# Edits to an antibody Fv modelled against ferrous iron transport protein A

The target was ferrous iron transport protein A from Allomuricauda.

Target sequence: MATVADLVHGQKGVIKEFSEHTLPIKLLELGCLPGNIVELVQVAPLKDPIYINLSGSHIAIRRSLARCIELDIIEDTSAI

Starting Fv, numbered sequentially along each chain (its residues are marked VH or VL, the target's left unmarked): VH: QVQLLESGGGLVQPGRSLRLSCAASGFTFKYYIEHWVRQPPGKGLEWVSGSYSIGNRTVYADSVKGRFTISRDSAKNSLHLQMNSLRVEDTALYYCAKRIFNPPPPGGPPKIETIWGQGTMVTVSS VL: AIRMTQSPSSLSASVGDRVTITCRASQSVGIAVNWYQQKPGKAPNLLIYAASNLMSGVPSRFSGSGSGTDFTLTISSLQPEDFATYYCQQFNDDPYTFGGGTKVEIK

Co-folded model of the target and the binder:
């Protein structure tokens, strides 16, 4: 199961339905909702936190929180 | 187009109750964030309560915890604020606001809309 | 609760002026700050989402910046229709507090 923590630099995903997870309300207010796109912008030098683009906002989140956000990863259309 | 209409305001004595409603019309999406925000006459904005479709979560300002209850009636597409034990300091114009996340077209960015009602006036006085 | 200290409380400016409104949080709120415009007798309108994102339909003369505790709303060239009161709001922690507002008057 892919999550925000599984993105590589520049990769995007579509946020999936939340099953039983509870996210911090501020992430919901930032647009961390099913159907929205998230992109990995970069990873901090110590590999945590990671920096994501969420609805035009660049935010830092811990990998532990990123693992709670399930995605459908958007595939590169140039493959096969 | 989504439109919001608040109702249920009025003049009441301290200690009484009111129930505010916010009716949504037009097409809406499954995912939304809804808020009540109030504005005392001649004063600034004050956030009152929020309701989130995901996780059935509700949050309240400290000044209203234990007295106000936010709820949603999905069958009627309406948001409610049950206001108990009203105080003079609860006198304000009460707005509902809704943030709607429109699904993106394929390959496009999500479209965010924020919609406010016109407000309903609550006056608490002897 | 996080306090949002907004300044100035009011200002007067001429058409074409650059206007800057500031908001300071009592503790770090990251980028979790919205800016609203409210015209007399009307509901508020969201201008800037999450510190710097301009909402659809908002003129490009509006911009937002800041992170942590200090936030700025800028109007690069004030227009007559910009007569309004402006509010910041943090949404990092409940309760989601507003600043006290800045009334902008056009000379």

All structures and effects on binding described here were predicted by computation, not measured in a laboratory.

## Round 1: VH N102Y

VH Asn102, in CDR-H3, had no stable contact with the target. Replacing it with tyrosine left predicted affinity essentially unchanged, and the starting design remained the reference. The ring only grazed Asn36, probably too lightly to matter.

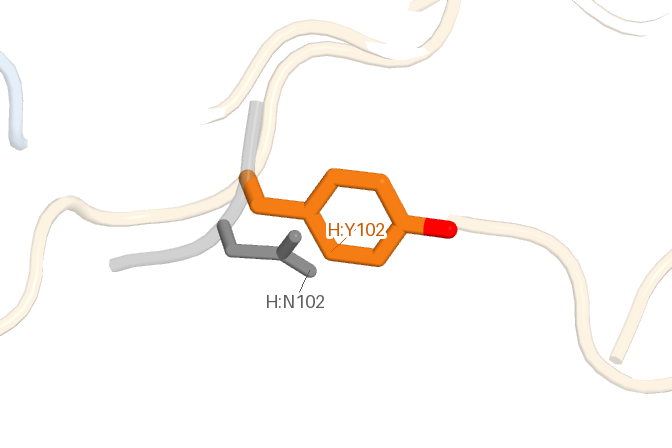
VH N102Y, with the old side chain gray and the new one orange; target residues, blue in these close-ups, are too distant to appear. Only one of the repeated predictions is pictured each time, with dashes for its possible hydrogen bonds; the text follows the consensus of the predictions, so the two can differ.

## Round 2: VH I112R

VH Ile112, also in CDR-H3, lightly touched Ser55. Computed binding held level with arginine, and the edit was dropped. The new side chain brushed Leu30 and found no partner for its charge in this pose.

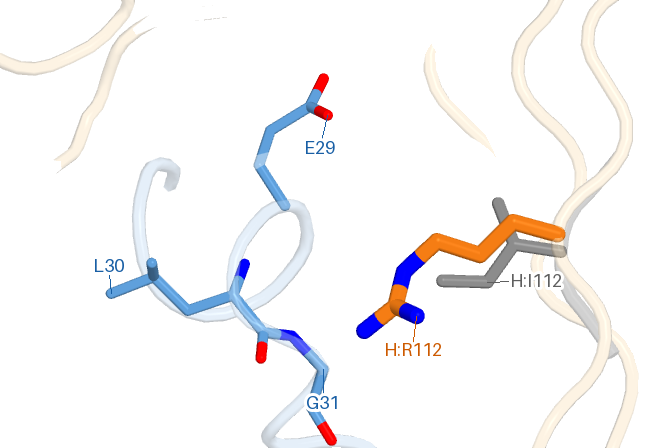
VH I112R with Glu29, Leu30 and Gly31.

## Round 3: VL Y49V

The framework residue VL Tyr49 lay against Leu30 and hydrogen-bonded to the backbone of Glu29 and Leu30. The valine variant came out even with the reference in the prediction and was not kept. Valine barely reached Leu30 and Ser57, but the pose shifted, and new contacts, including VH Arg99 with the Glu29 backbone, may have compensated.

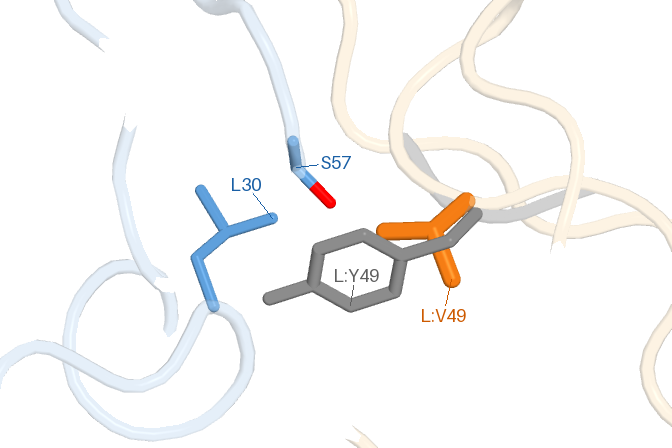
VL Y49V with Leu30 and Ser57.

## Round 4: VH I54V and VL N92D

VH Ile54, in CDR-H2, packed against Phe18, Leu33 and Pro34, while VL Asn92, in CDR-L3, hydrogen-bonded to Lys26. The double variant was predicted to bind more tightly and became the reference. VH Val54 rested on Phe18 and Leu28, and VL Asp92 formed a salt bridge with Lys26. Pairing an acid with this helical lysine plausibly helped, although the edits were not separated.

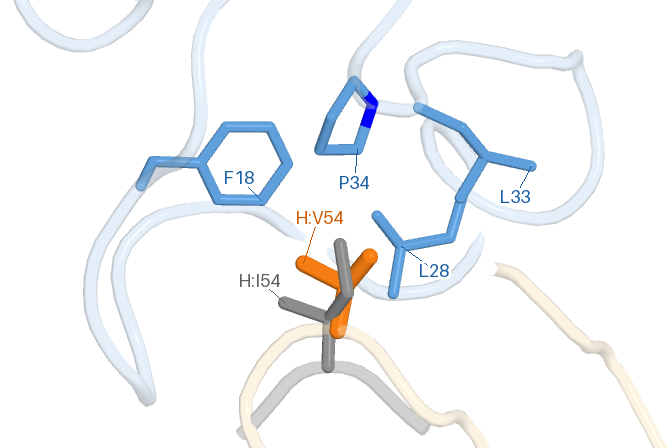
VH I54V with Phe18, Leu28, Leu33 and Pro34.

## Round 5: VH P106A/T114N

Neither VH Pro106 nor VH Thr114 engaged the target consistently. The modelled interface was no better or worse after the edits, so the reference stood. Both replacements also stayed clear of the target, which probably explained their neutrality.

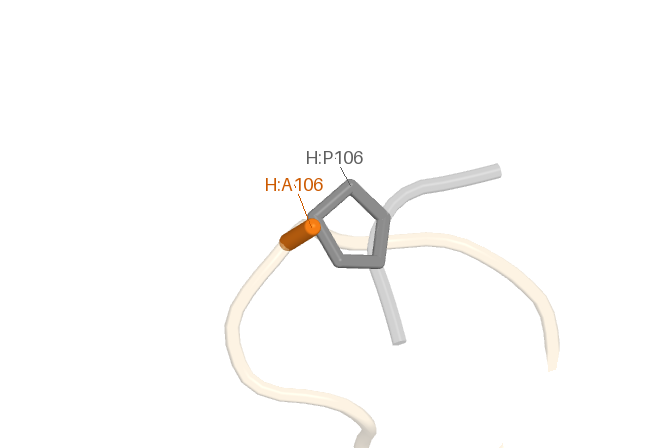
VH P106A, with no target residue near enough to draw.

## Round 6: VH I33V/R99V/F101L

VH Ile33 packed against Glu29 and Leu33, VH Arg99 formed a salt bridge with Glu29, and VH Phe101 covered Leu30, Gly31, Leu33 and Ser55. Computed binding fell steeply, and the variant was rejected. It could not be placed reliably on the target. Removing a charge partner while shrinking neighbouring hydrophobic groups probably undermined the centre of the site, but no single edit could be blamed.

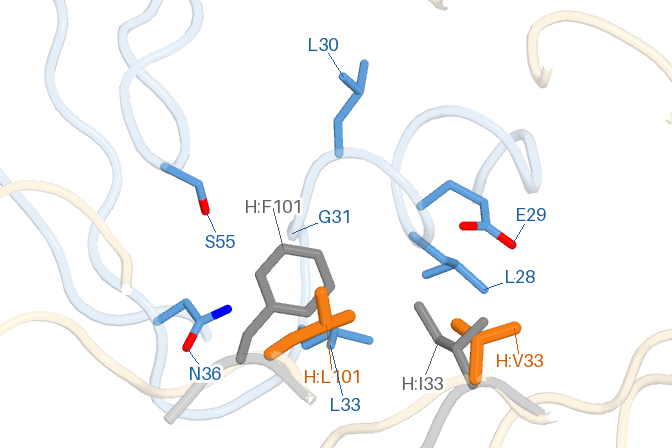
VH F101L/I33V laid onto the earlier pose, with target residues including Glu29, Leu30 and Leu33.

## Round 7: VH Y52A

VH Tyr52 lay along Ile25, Leu28 and Glu29 in the target helix and hydrogen-bonded to Glu29. With alanine, predicted affinity was lower, and the reference was retained. Only the Ile25 contact survived at this position, the pose moved, and VH His35 lost its hydrogen bond to Glu29. A methyl group was presumably too small to replace the ring.

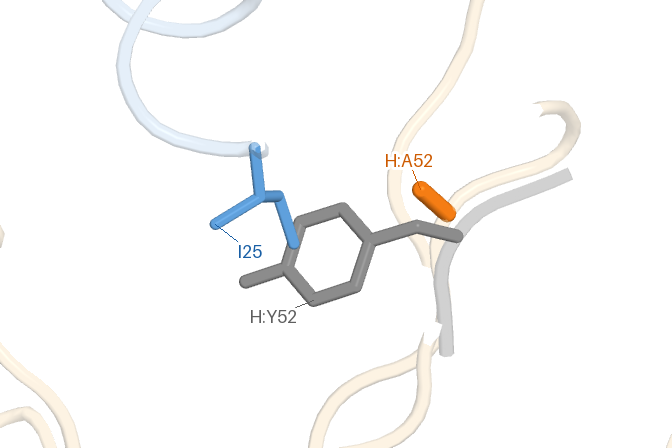
VH Y52A with Ile25.

## Round 8: VH I33V and VL F91L

VH Ile33 contacted Glu29 and Leu33, and VL Phe91 contacted Glu29 and Leu30. Together the edits came out behind in the prediction and were discarded. VH Val33 scarcely met Glu29, while VL Leu91 kept Glu29 but lost Leu30. In the shifted pose, VH His35 and VH Tyr52 no longer hydrogen-bonded to Glu29, suggesting that the smaller pair held the helix less snugly.

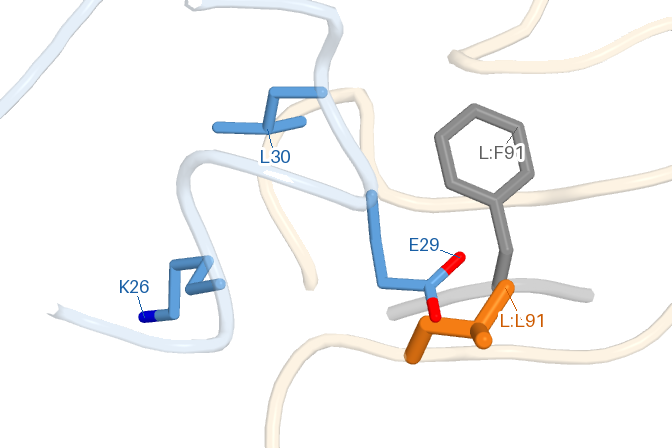
VL F91L with Lys26, Glu29 and Leu30.

## Round 9: VH N102Y/P104A and VL G30V

VH Asn102, VH Pro104 and, in CDR-L1, VL Gly30 all lacked persistent target contacts. The modelled interface improved, and this variant became the reference. In a shifted pose, VL Val30 packed against Pro49, Ala60 and Arg62, VH Ala104 made a backbone hydrogen bond with Asn36, and VH Tyr102 skimmed Leu33. Valine supplied nonpolar surface that glycine lacks, and alanine is less constrained than proline and has a backbone NH. Either might have contributed, whereas VH N102Y alone had been neutral.

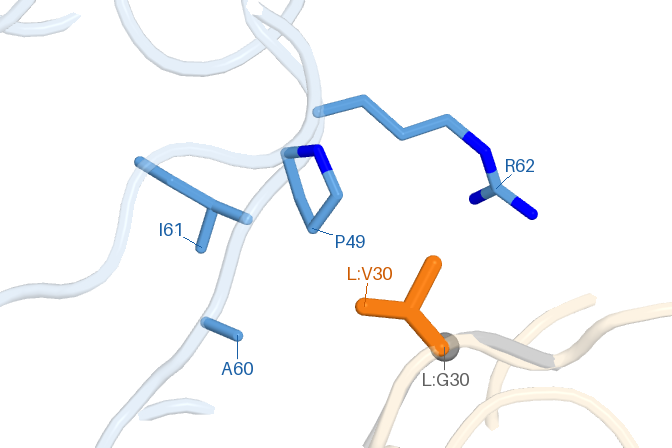
VL G30V with Pro49, Ala60, Ile61 and Arg62.

## Round 10: VH R57K/F101L and VL D92P

VH Arg57 brushed Leu23 and Ile25, and VH Phe101 packed against Leu28, Glu29 and Leu33. VL Asp92 now formed salt bridges with Lys26 and Arg62, plus a backbone hydrogen bond with Lys26. The variant was predicted to bind more weakly and was set aside. VH Lys57 grazed Ile25, VH Leu101 lost Glu29, and VL Pro92 barely met Lys26. Losing the acid between basic target residues was a likely cost, though not an isolated one.

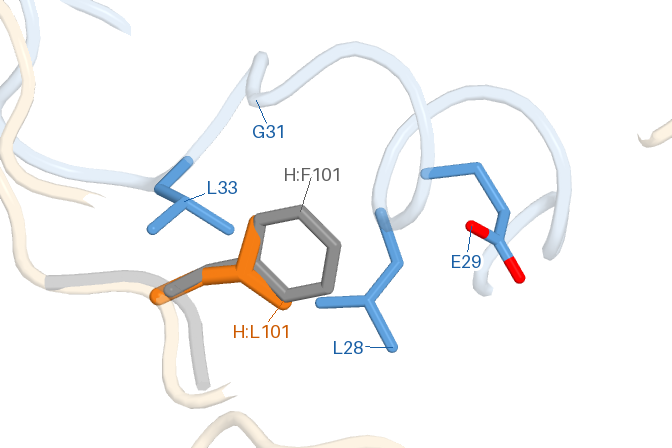
VH F101L with Leu28, Glu29, Gly31 and Leu33.

## Round 11: VH Y31F/R57K and VL V30A

VH Tyr31 rested on Leu28, Leu33 and Pro34, VH Arg57 lightly touched Leu23 and Ile25, and VL Val30 lay against Pro49, Ala60 and Arg62. Predicted affinity was far lower, so the reference stayed. VH Phe31 preserved the ring's packing and VH Lys57 still brushed Ile25, but VL Ala30 lost steady contact. VL Ser28 also lost its backbone hydrogen bond with Arg62, and VL Ile31 left Ala60. The retreat of CDR-L1 seemed the likeliest cause, although the VH edits could have contributed.

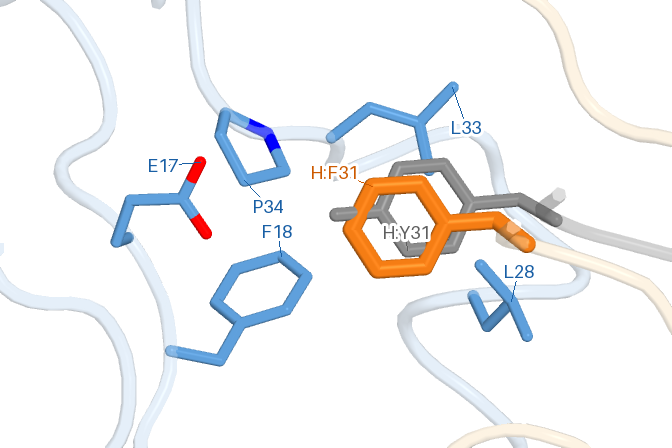
VH Y31F with Glu17, Phe18, Leu28, Leu33 and Pro34.

## Round 12: VH Y31M and VL V29S/Y96W

VH Tyr31 covered Leu28, Leu33 and Pro34, VL Val29 grazed Arg62, and VL Tyr96 packed against and hydrogen-bonded to Glu29. The modelled interface deteriorated, and none of the edits was kept. As the pose shifted, VH Met31 left Leu28 and extended to Gly35 and Asn36, while VL Ser29 made no stable contact. VL Trp96 packed against Ile25 and Glu29 without the hydrogen bond. VH Tyr52 gained such a bond, so the contacts gave no clear explanation.

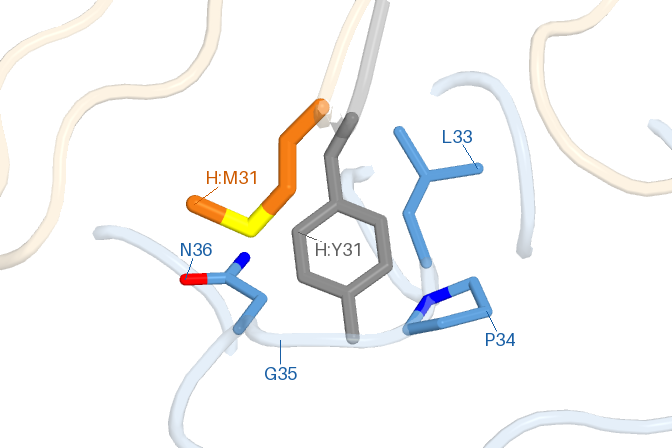
VH Y31M with Leu33, Pro34, Gly35 and Asn36.

## Round 13: VH I112R

In the current reference, VH Ile112 had no steady target contact. Computed binding went up with arginine, and the variant became the reference. VH Arg112 packed against Glu29, formed a salt bridge with it and hydrogen-bonded to its backbone. The same edit had been neutral in round 2, so the intervening changes in sequence and pose had probably brought the acid within reach.

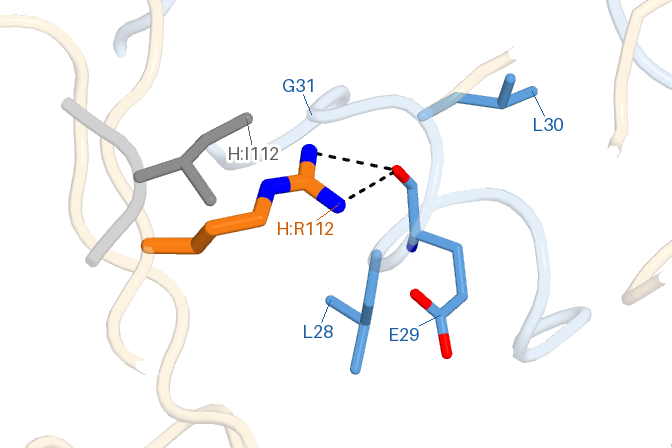
VH I112R with Leu28, Glu29, Leu30 and Gly31.

## Round 14: VL V29I/I31T

VL Val29 just reached Arg62, and VL Ile31 packed against Leu30, Ile59 and Ala60. Predicted affinity scarcely moved, and the reference was retained. VL Ile29 remained peripheral, while VL Thr31 kept only Ala60 and hydrogen-bonded to its backbone. That bond to the target strand may have offset the lost packing.

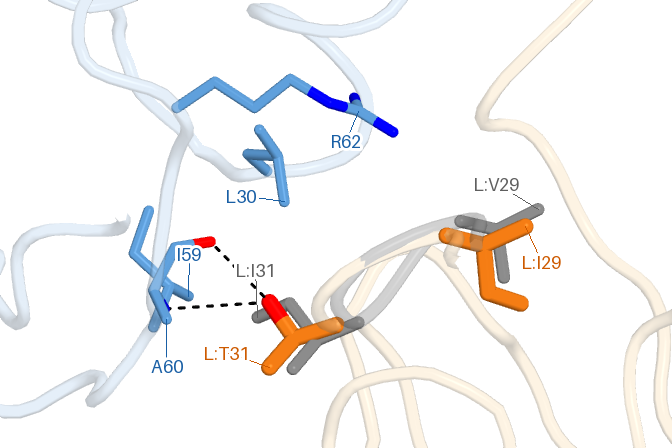
VL V29I/I31T with Leu30, Ile59, Ala60 and Arg62.

## Round 15: VH R99I

VH Arg99 formed a salt bridge with Glu29. The isoleucine variant came out behind in the prediction and was rejected. VH Ile99 made no lasting contact, and VH Arg112 lost its own salt bridge with Glu29. VH Arg99 therefore seemed both to pair with the acid and to support the surrounding arrangement.

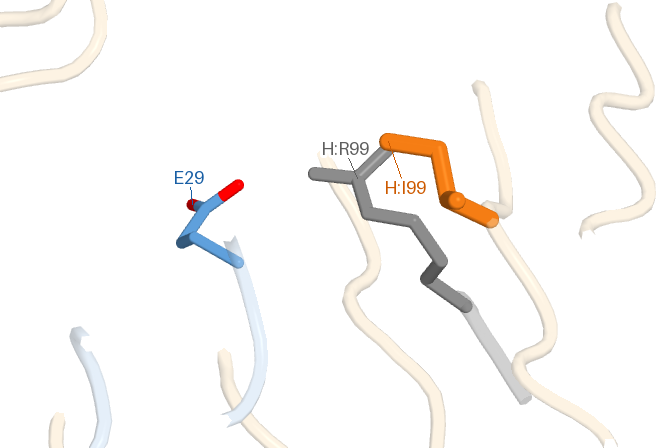
VH R99I with Glu29.

## The final design and the target's preferences

The best design, from round 13, carried VH I54V/N102Y/P104A/I112R and VL G30V/N92D. It was predicted to bind far more tightly than the starting Fv, with moderate confidence in the modelled interface.

Final sequence: VH: QVQLLESGGGLVQPGRSLRLSCAASGFTFKYYIEHWVRQPPGKGLEWVSGSYSVGNRTVYADSVKGRFTISRDSAKNSLHLQMNSLRVEDTALYYCAKRIFYPAPPGGPPKRETIWGQGTMVTVSS VL: AIRMTQSPSSLSASVGDRVTITCRASQSVVIAVNWYQQKPGKAPNLLIYAASNLMSGVPSRFSGSGSGTDFTLTISSLQPEDFATYYCQQFDDDPYTFGGGTKVEIK

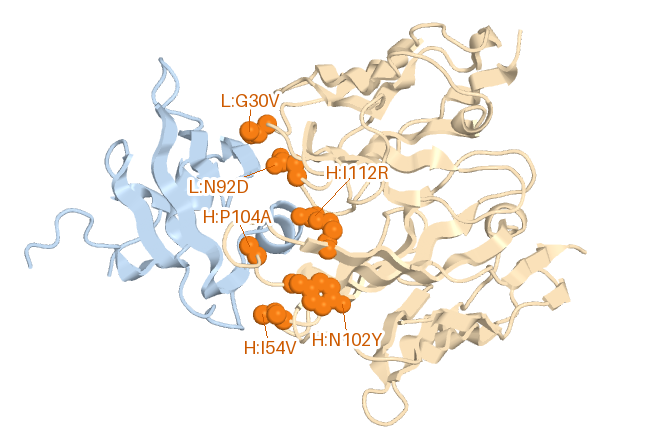
The final complex, with the target pale blue, the binder pale orange and side chains that differ from the start as orange spheres.

The predictions favored a binder centred on the helix from Ile25 to Leu30, with complementary charges. Glu29 was best served by arginines at VH 99 and VH 112, the latter helping only in the later pose, and it also hydrogen-bonded to VL Tyr96. Lys26 and Arg62 suited an acid at VL 92.

Around these charges, the favored designs kept bulky side chains against the helix and the Leu33–Pro34 patch: aromatics at VH 31, VH 52, VH 101 and VL 91, and isoleucine at VH 33. At the edges, they placed valine at VL 30 against Pro49, Ala60 and Arg62, and the backbone of VH Ala104 against Asn36. Apart from the two arginines and VH Tyr52, these preferences rested on combined edits or on contacts alone.

The predictions argued against removing the charged partners, shrinking the side chains around the helix or trimming VL Val30. Edits that remained out of the target's reach brought no computed gain.